The starting design is a 63-residue minibinder that sets two helices against a mostly helical surface of the archaeal small ribosomal subunit protein uS15. All structures here are computed, and every effect on binding is a judgement drawn from a predicted interface, with nothing measured.

Target sequence: MARMHTRKRGRSGSKKVYGVQPSWIQYSKDEVINTIVNLKKSGVPPSVIGIKLRDQYGIPTVKAVLGMKLGKVLSEKGLKDDVPEDLGNLIKRYNNVAKHVELNPKDQANKRGRDLIMAKMLRLVKYYKRTGVLDEKWNLSKVLR

Starting binder: GEEVKRILRKMRAIVEEMKFKASQRKVDLEEEENGDYEEYQRVKRRIATYYKILAILSKLIAQ

A model of the two together, with the target as the first chain:
């Protein structure tokens, strides 16, 4: 039986050179920053921004070009989300489902969905407060509705 | 008027906070081994009531 082989991937051979732009990159630091800002403003999640920069712009890491992580770049431009991306996605889902239920109060399936999303958000907030990602005073009720 | 809407928005904020506290209690009970089933059912009913109150308050504020 031929075994489906999953290639074990060793570490990539590329080096990170902090604060020094590799010679094969065709973009200035300002152009990279503007691209990041524009993608973020258009609603692209930070995880996807990094992927687009690598795949579509030939930029292997933001840190290699700019000397700082993507999250720090967004923070310096005032675009850092107040919450981690996965929690933010749940908040958006909750708000949409809750609005639907408010307009359609007999929709029991969406009422259950609303309650399940709330439970997921509360568990995730508890985790992030325990691990220090969210401040202990951060309040979920202030960011909903 | 605006005075009535201001009062209604304050009431909504209070009920919103009550709902979140009850929702947290519900999650805590779900994580407890051998959690109190009767309290869990009471908390679920309370949360449903808070959602109904919030819907009413939202309608009153929108008028």
């Amino acid at each position: 039986m031929a075994r489906m082989h999953t290639r074990k991937r060793g570490r990539s051979g590329s080096k990170k050179v902090y604060g020094v732009q590799p010679s094969w990159i065709q973009y200035s630091k300002d152009e990279v920053i503007n691209t990041i800002v524009n993608l973020k403003k258009s609603g692209v999640p930070p995880s996807v921004i990094g992927i687009k920069l690598r795949d579509q712009y030939g930029i292997p890491t933001v840190k290699a070009v700019l000397g700082m992580k993507l999250g720090k770049v967004l923070s310096e431009k005032g675009l850092k989300d107040d919450v981690p991306e996965d929690l933010g996605n749940l908040i958006k889902r909750y708000n949409n489902v809750a609005k639907h239920v408010e307009l359609n109060p007999k929709d029991q399936a969406n009422k259950r969905g609303r309650d399940l999303i709330m439970a997921k958000m509360l568990r995730l907030v508890k985790y992030y407060k325990r691990t220090g990602v969210l401040d202990e005073k951060w309040n979920l009720s202030k960011v909903l509705r | 008027g605006e005075e009535v809407k201001r009062i209604l928005r304050k009431m909504r904020a209070i009920v919103e906070e009550m709902k979140f506290k009850a929702s947290q209690r519900k999650v805590d009970l779900e994580e407890e081994e051998n959690g109190d089933y009767e309290e869990y059912q009471r908390v679920k009913r309370r949360i449903a009531t808070y959602y109904k109150i919030l819907a009413i308050l939202s309608k009153l504020i929108a008028q």

Helix 1 supplies most of the contacts. Its Phe20 rests on target Met118, Leu140, Ser141 and Leu144, and its Val27 on target Ala119, Leu122 and Arg123. Binder Asp28, Glu30 and Glu31 form salt bridges with a basic patch, target Arg123 and Lys126. Binder Glu16 pairs with target Arg145, while Glu17 and Lys19 hydrogen-bond to target Ser141 and Tyr94 respectively. From helix 2, Tyr51 reaches target Tyr94 and Arg114, and Ser58 reaches target Glu102.

Each round makes one replacement in the template, meaning the best binder so far, and is compared with it.

Here is the call for serine 58 to threonine: predicted binding is flat. Both side chains offer a hydroxyl to target Glu102. Threonine also leans against that residue, to no evident benefit, so serine stays.

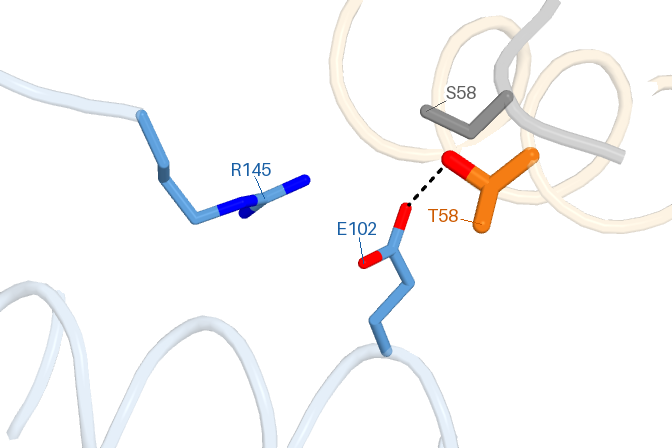
Serine 58 to threonine, with the old side chain in gray, the new one in orange, and target Glu102 and Arg145 in blue. The close-ups each come from a single predicted structure, whose polar contacts are dashed; the discussion ignores those that don't recur across predictions.

Phenylalanine 20 to tryptophan, compared with the template, produces far looser predicted binding. Phenylalanine fits among target Met118, Leu140, Ser141 and Leu144, whereas the variant cannot be placed reliably. The double ring is probably too bulky for this largely nonpolar site, and it is dropped.

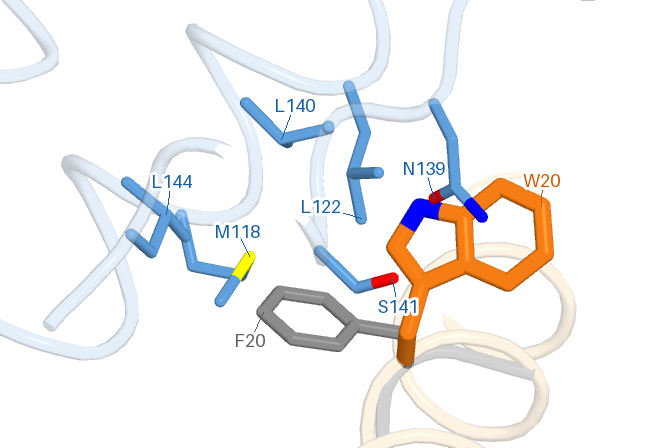
Phenylalanine 20 to tryptophan, laid onto the earlier pose among target Met118, Leu140, Ser141 and Leu144.

As a result of tyrosine 51 to glutamate, much of the modelled affinity is lost. Tyrosine hydrogen-bonds to target Tyr94 and lies against target Arg114. Glutamate could in principle pair with that arginine, but no dependable binding arrangement emerges, which suggests that charge cannot substitute for the ring's reach and flat surface.

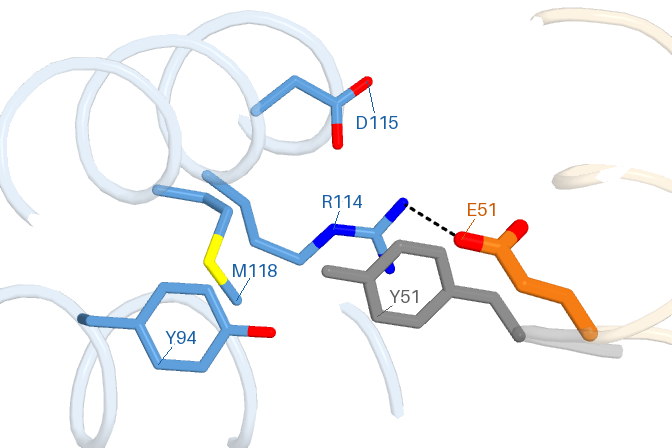
Tyrosine 51 to glutamate, near target Tyr94, Arg114, Asp115 and Met118.

For tyrosine 51 to aspartate, the computed call is that binding is down. Again the tyrosine's contacts give way to an uncertain placement. Both acids remove the ring and may bring negative charge too near target Asp115. The template keeps Tyr51.

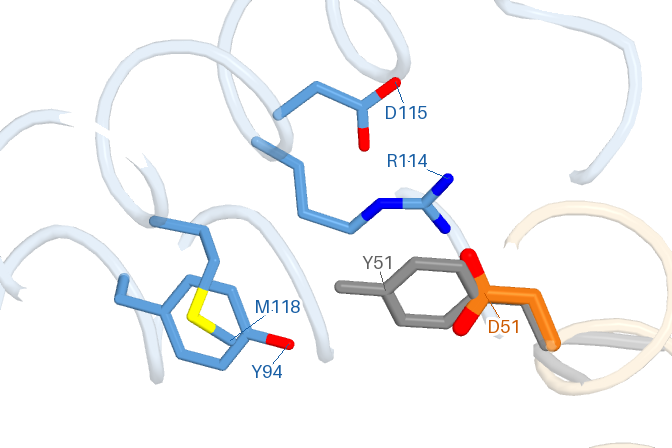
Tyrosine 51 to aspartate, overlaid on the earlier pose beside target Tyr94, Arg114, Asp115 and Met118.

Arginine 12 to tryptophan gives predicted binding equivalent to the template's. Neither residue holds a lasting contact with the target in this setting, so the large ring apparently finds nothing to settle on. Arginine remains.

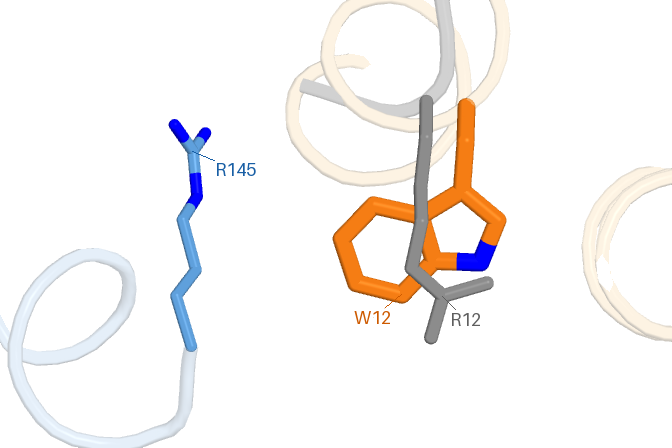
Arginine 12 to tryptophan, shown with target Arg145.

With methionine 11 to isoleucine, expected affinity is neither gained nor lost. The position makes no stable contact with the target in either form, and the exchange of one nonpolar side chain for another is not carried forward.

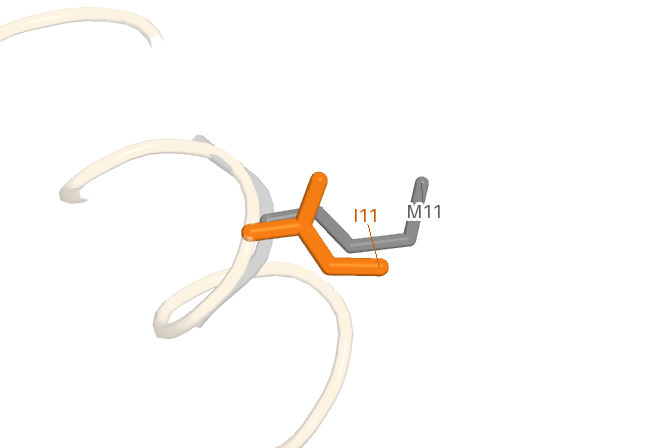
Methionine 11 to isoleucine, with no target residue near enough to draw.

The call on glutamate 31 to histidine is that modelled binding is sharply down. Glutamate bridges to both target Arg123 and Lys126, while the histidine variant has no trustworthy position on the target. A mostly neutral ring presumably cannot satisfy this basic patch, and the template is unchanged.

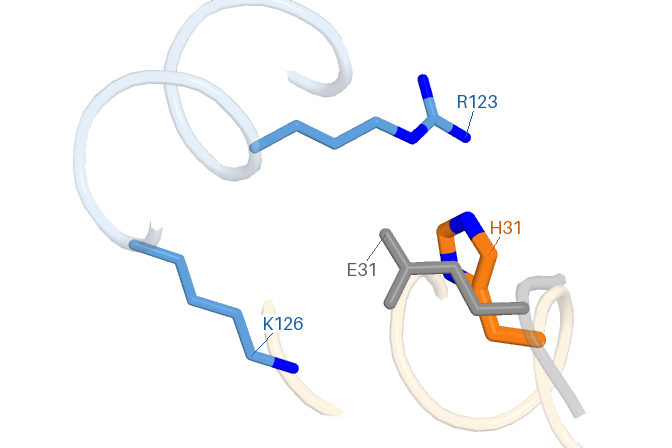
Glutamate 31 to histidine, opposite target Arg123 and Lys126.

Lysine 19 to leucine, set against the template, produces tighter predicted binding. The hydrogen bond to target Tyr94 is traded for nonpolar contact with target Met118, and elsewhere binder Asp28 loses its salt bridge to target Lys126. Leucine is cheaper to take out of water than a charged lysine, which may outweigh both losses. Leu19 enters the template.

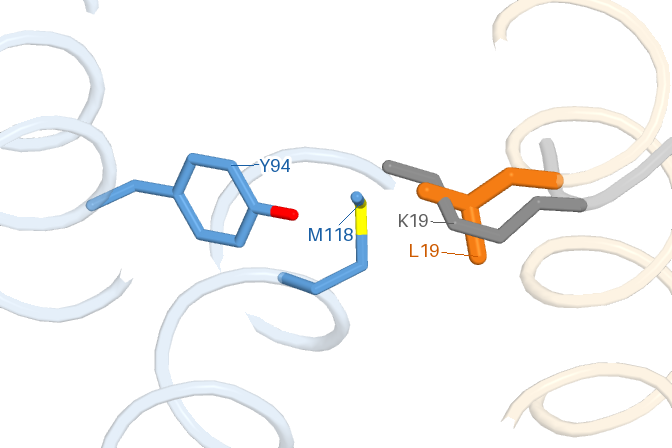
Lysine 19 to leucine, beside target Tyr94 and Met118.

After lysine 52 to aspartate, computed affinity stays about where it was. Although it follows binder Tyr51 in the chain, position 52 does not consistently touch the target with either side chain, which probably explains why reversing its charge matters so little. Lysine is retained.

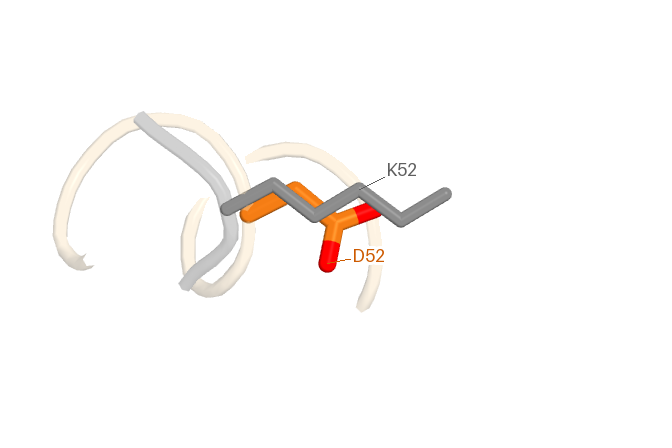
Lysine 52 to aspartate, with no target residue within drawing range.

For glutamate 16 to leucine, the prediction is that binding is up. The salt bridge to target Arg145 disappears and leucine forms no firm contact in its place, so the local contacts do not explain the gain. Binder Arg12, however, now pairs with target Glu102, hinting at a small shift in how the helix sits. Leu16 is carried forward.

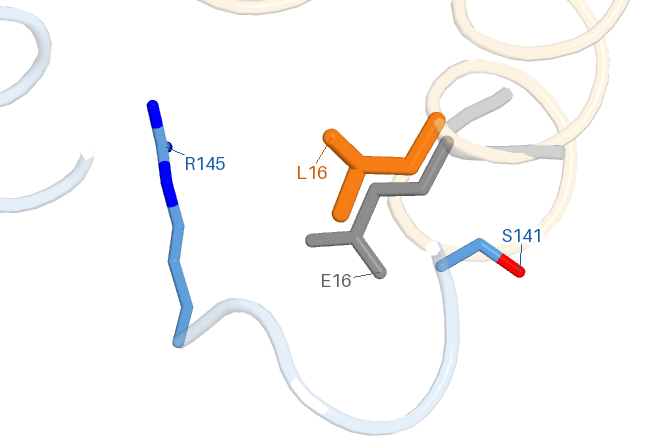
Glutamate 16 to leucine, near target Ser141 and Arg145.

Glutamate 31 to aspartate yields tighter modelled binding than the template. The shorter acid keeps the salt bridge to target Arg123 and gives up the one to Lys126. The contacts alone do not account for the improvement, though aspartate has less flexibility to lose on binding. Together with the histidine result, this suggests that negative charge matters here more than reaching both partners. Asp31 joins the template.

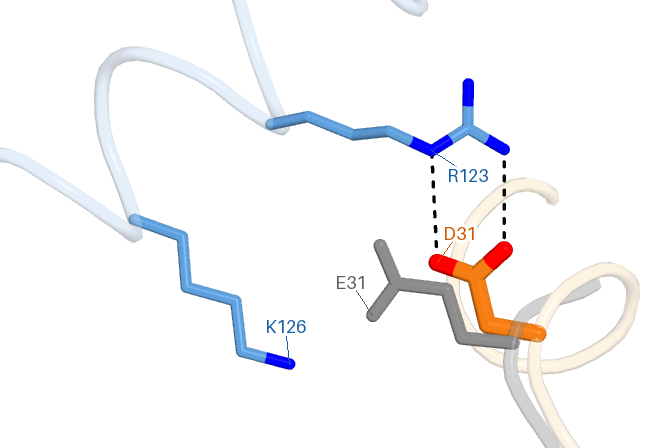
Glutamate 31 to aspartate, shown with target Arg123 and Lys126.

As a result of glutamate 17 to histidine, predicted affinity neither rises nor falls appreciably. In the current template, glutamate hydrogen-bonds to Asn139 and Ser141 of the target, and histidine only grazes them. Those bonds seem to be worth little, perhaps because water serves about as well. Glu17 stays.

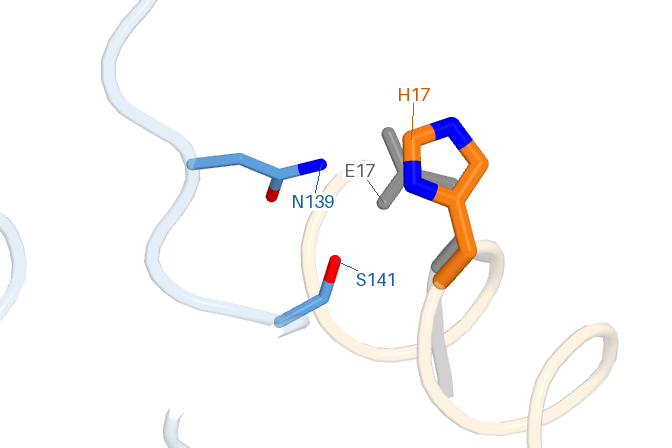
Glutamate 17 to histidine, beside target Asn139 and Ser141.

The call for leucine 16 to arginine is that expected binding is flat. Leucine just brushes target Ser141 and Leu144, whereas arginine lies against target Arg145, bringing two positive charges together. Added contact and repulsion may roughly cancel, and the template keeps leucine.

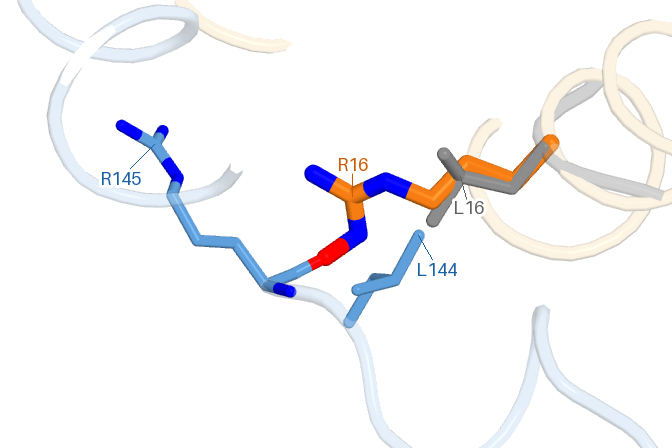
Leucine 16 to arginine, near target Leu144 and Arg145.

Leucine 19 to phenylalanine, compared with the template, produces much looser computed binding. Leucine by now touches target Tyr94 and Met118 only lightly. The ring presses on Met118, and binder Ser23 loses its own contact with that residue. Meanwhile binder Asp28 regains target Lys126, and binder Tyr51 adds hydrogen bonds to target Arg114 and Asp115. These gains make the result hard to read from contacts, but the larger side chain may force a poorer seating. Leu19 remains.

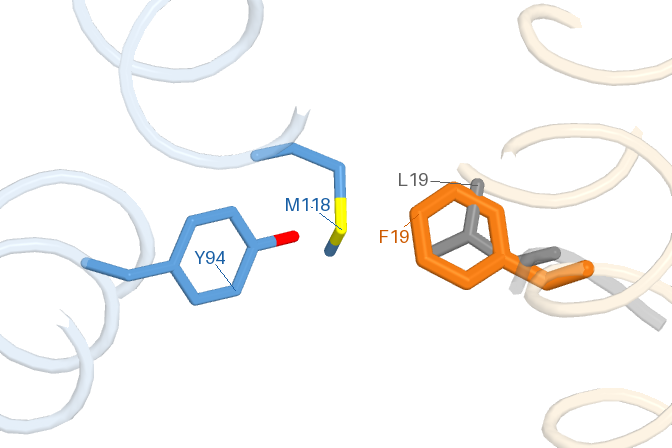
Leucine 19 to phenylalanine, next to target Tyr94 and Met118.

With glutamine 24 to arginine, modelled affinity is essentially unchanged. Glutamine scarcely reaches target Leu122, while arginine lies along it and hydrogen-bonds to its backbone. The cost of ordering a long, flexible side chain may offset those contacts, and the replacement is not adopted.

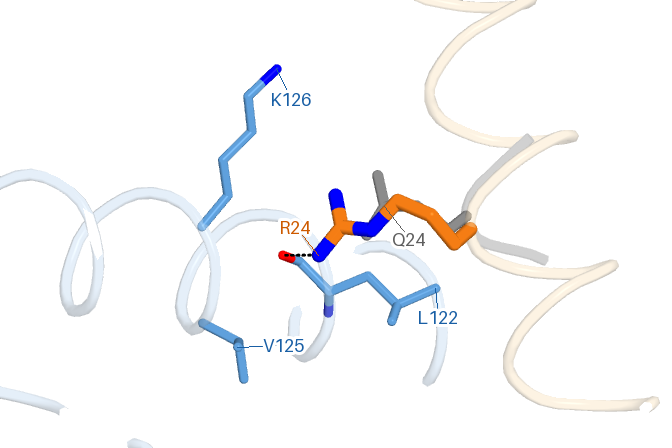
Glutamine 24 to arginine, with target Leu122, Val125 and Lys126.

Here is the call for phenylalanine 20 to valine: predicted binding is up. Valine preserves the ring's contacts with target Leu140 and Ser141. On either side, binder Leu16 settles onto target Leu144 and binder Gln24 onto target Leu122, while binder Glu17 loses its hydrogen bond to target Ser141. A smaller residue plausibly lets the helix sit closer, which also fits the poor showing of tryptophan. Val20 is kept.

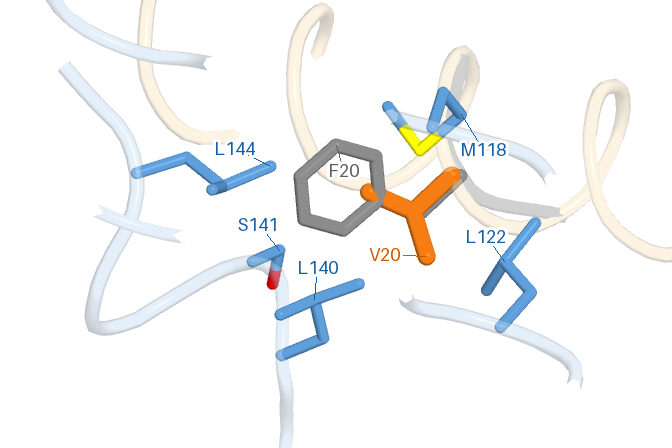
Phenylalanine 20 to valine, among target Met118, Leu122, Leu140, Ser141 and Leu144.

The best design of the series combines Leu16, Leu19, Val20 and Asp31. It is predicted to bind far better than the start, and its interface is modelled with confidence.

Final binder: GEEVKRILRKMRAIVLEMLVKASQRKVDLEDEENGDYEEYQRVKRRIATYYKILAILSKLIAQ

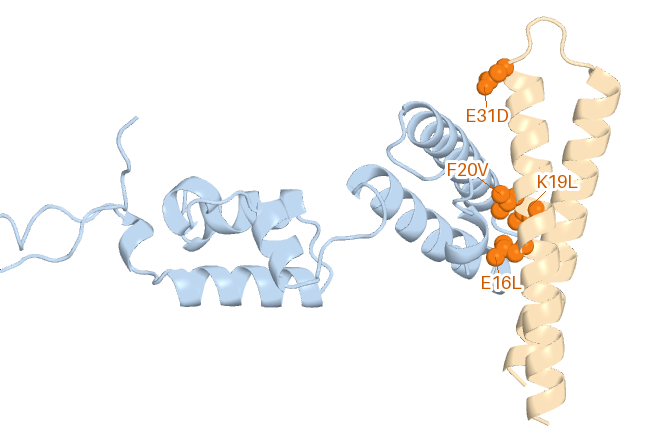
The final complex, with the target in pale blue, the binder in pale orange, and side chains that differ from the start as orange spheres.

Against this target, the predictions favor a helix with modestly sized side chains along the middle of its binding face and complementary charges at either end. Binder Leu16 and Val20 cover target Leu144, Leu140 and Ser141, while Ser23, Gln24 and Val27 cover target Met118, Ala119, Leu122 and Arg123. Valine is preferred to aromatic rings at position 20, and leucine to lysine or phenylalanine at 19. Position 16 is less particular, accepting leucine or arginine.

At one end, binder Glu30 and Asp31 meet target Arg123, with the short acid favored at 31. At the other, binder Arg12 pairs with target Glu102 and hydrogen-bonds to the backbone of target Arg145, though it is varied only before those contacts form. On helix 2, the predictions favor tyrosine at 51, against target Tyr94 and Arg114, and accept serine or threonine at 58, facing target Glu102. They argue against added bulk at 19 or 20, an acid at 51, and histidine in place of the acid at 31. An extra hydrogen bond or salt bridge does not by itself promise tighter predicted binding.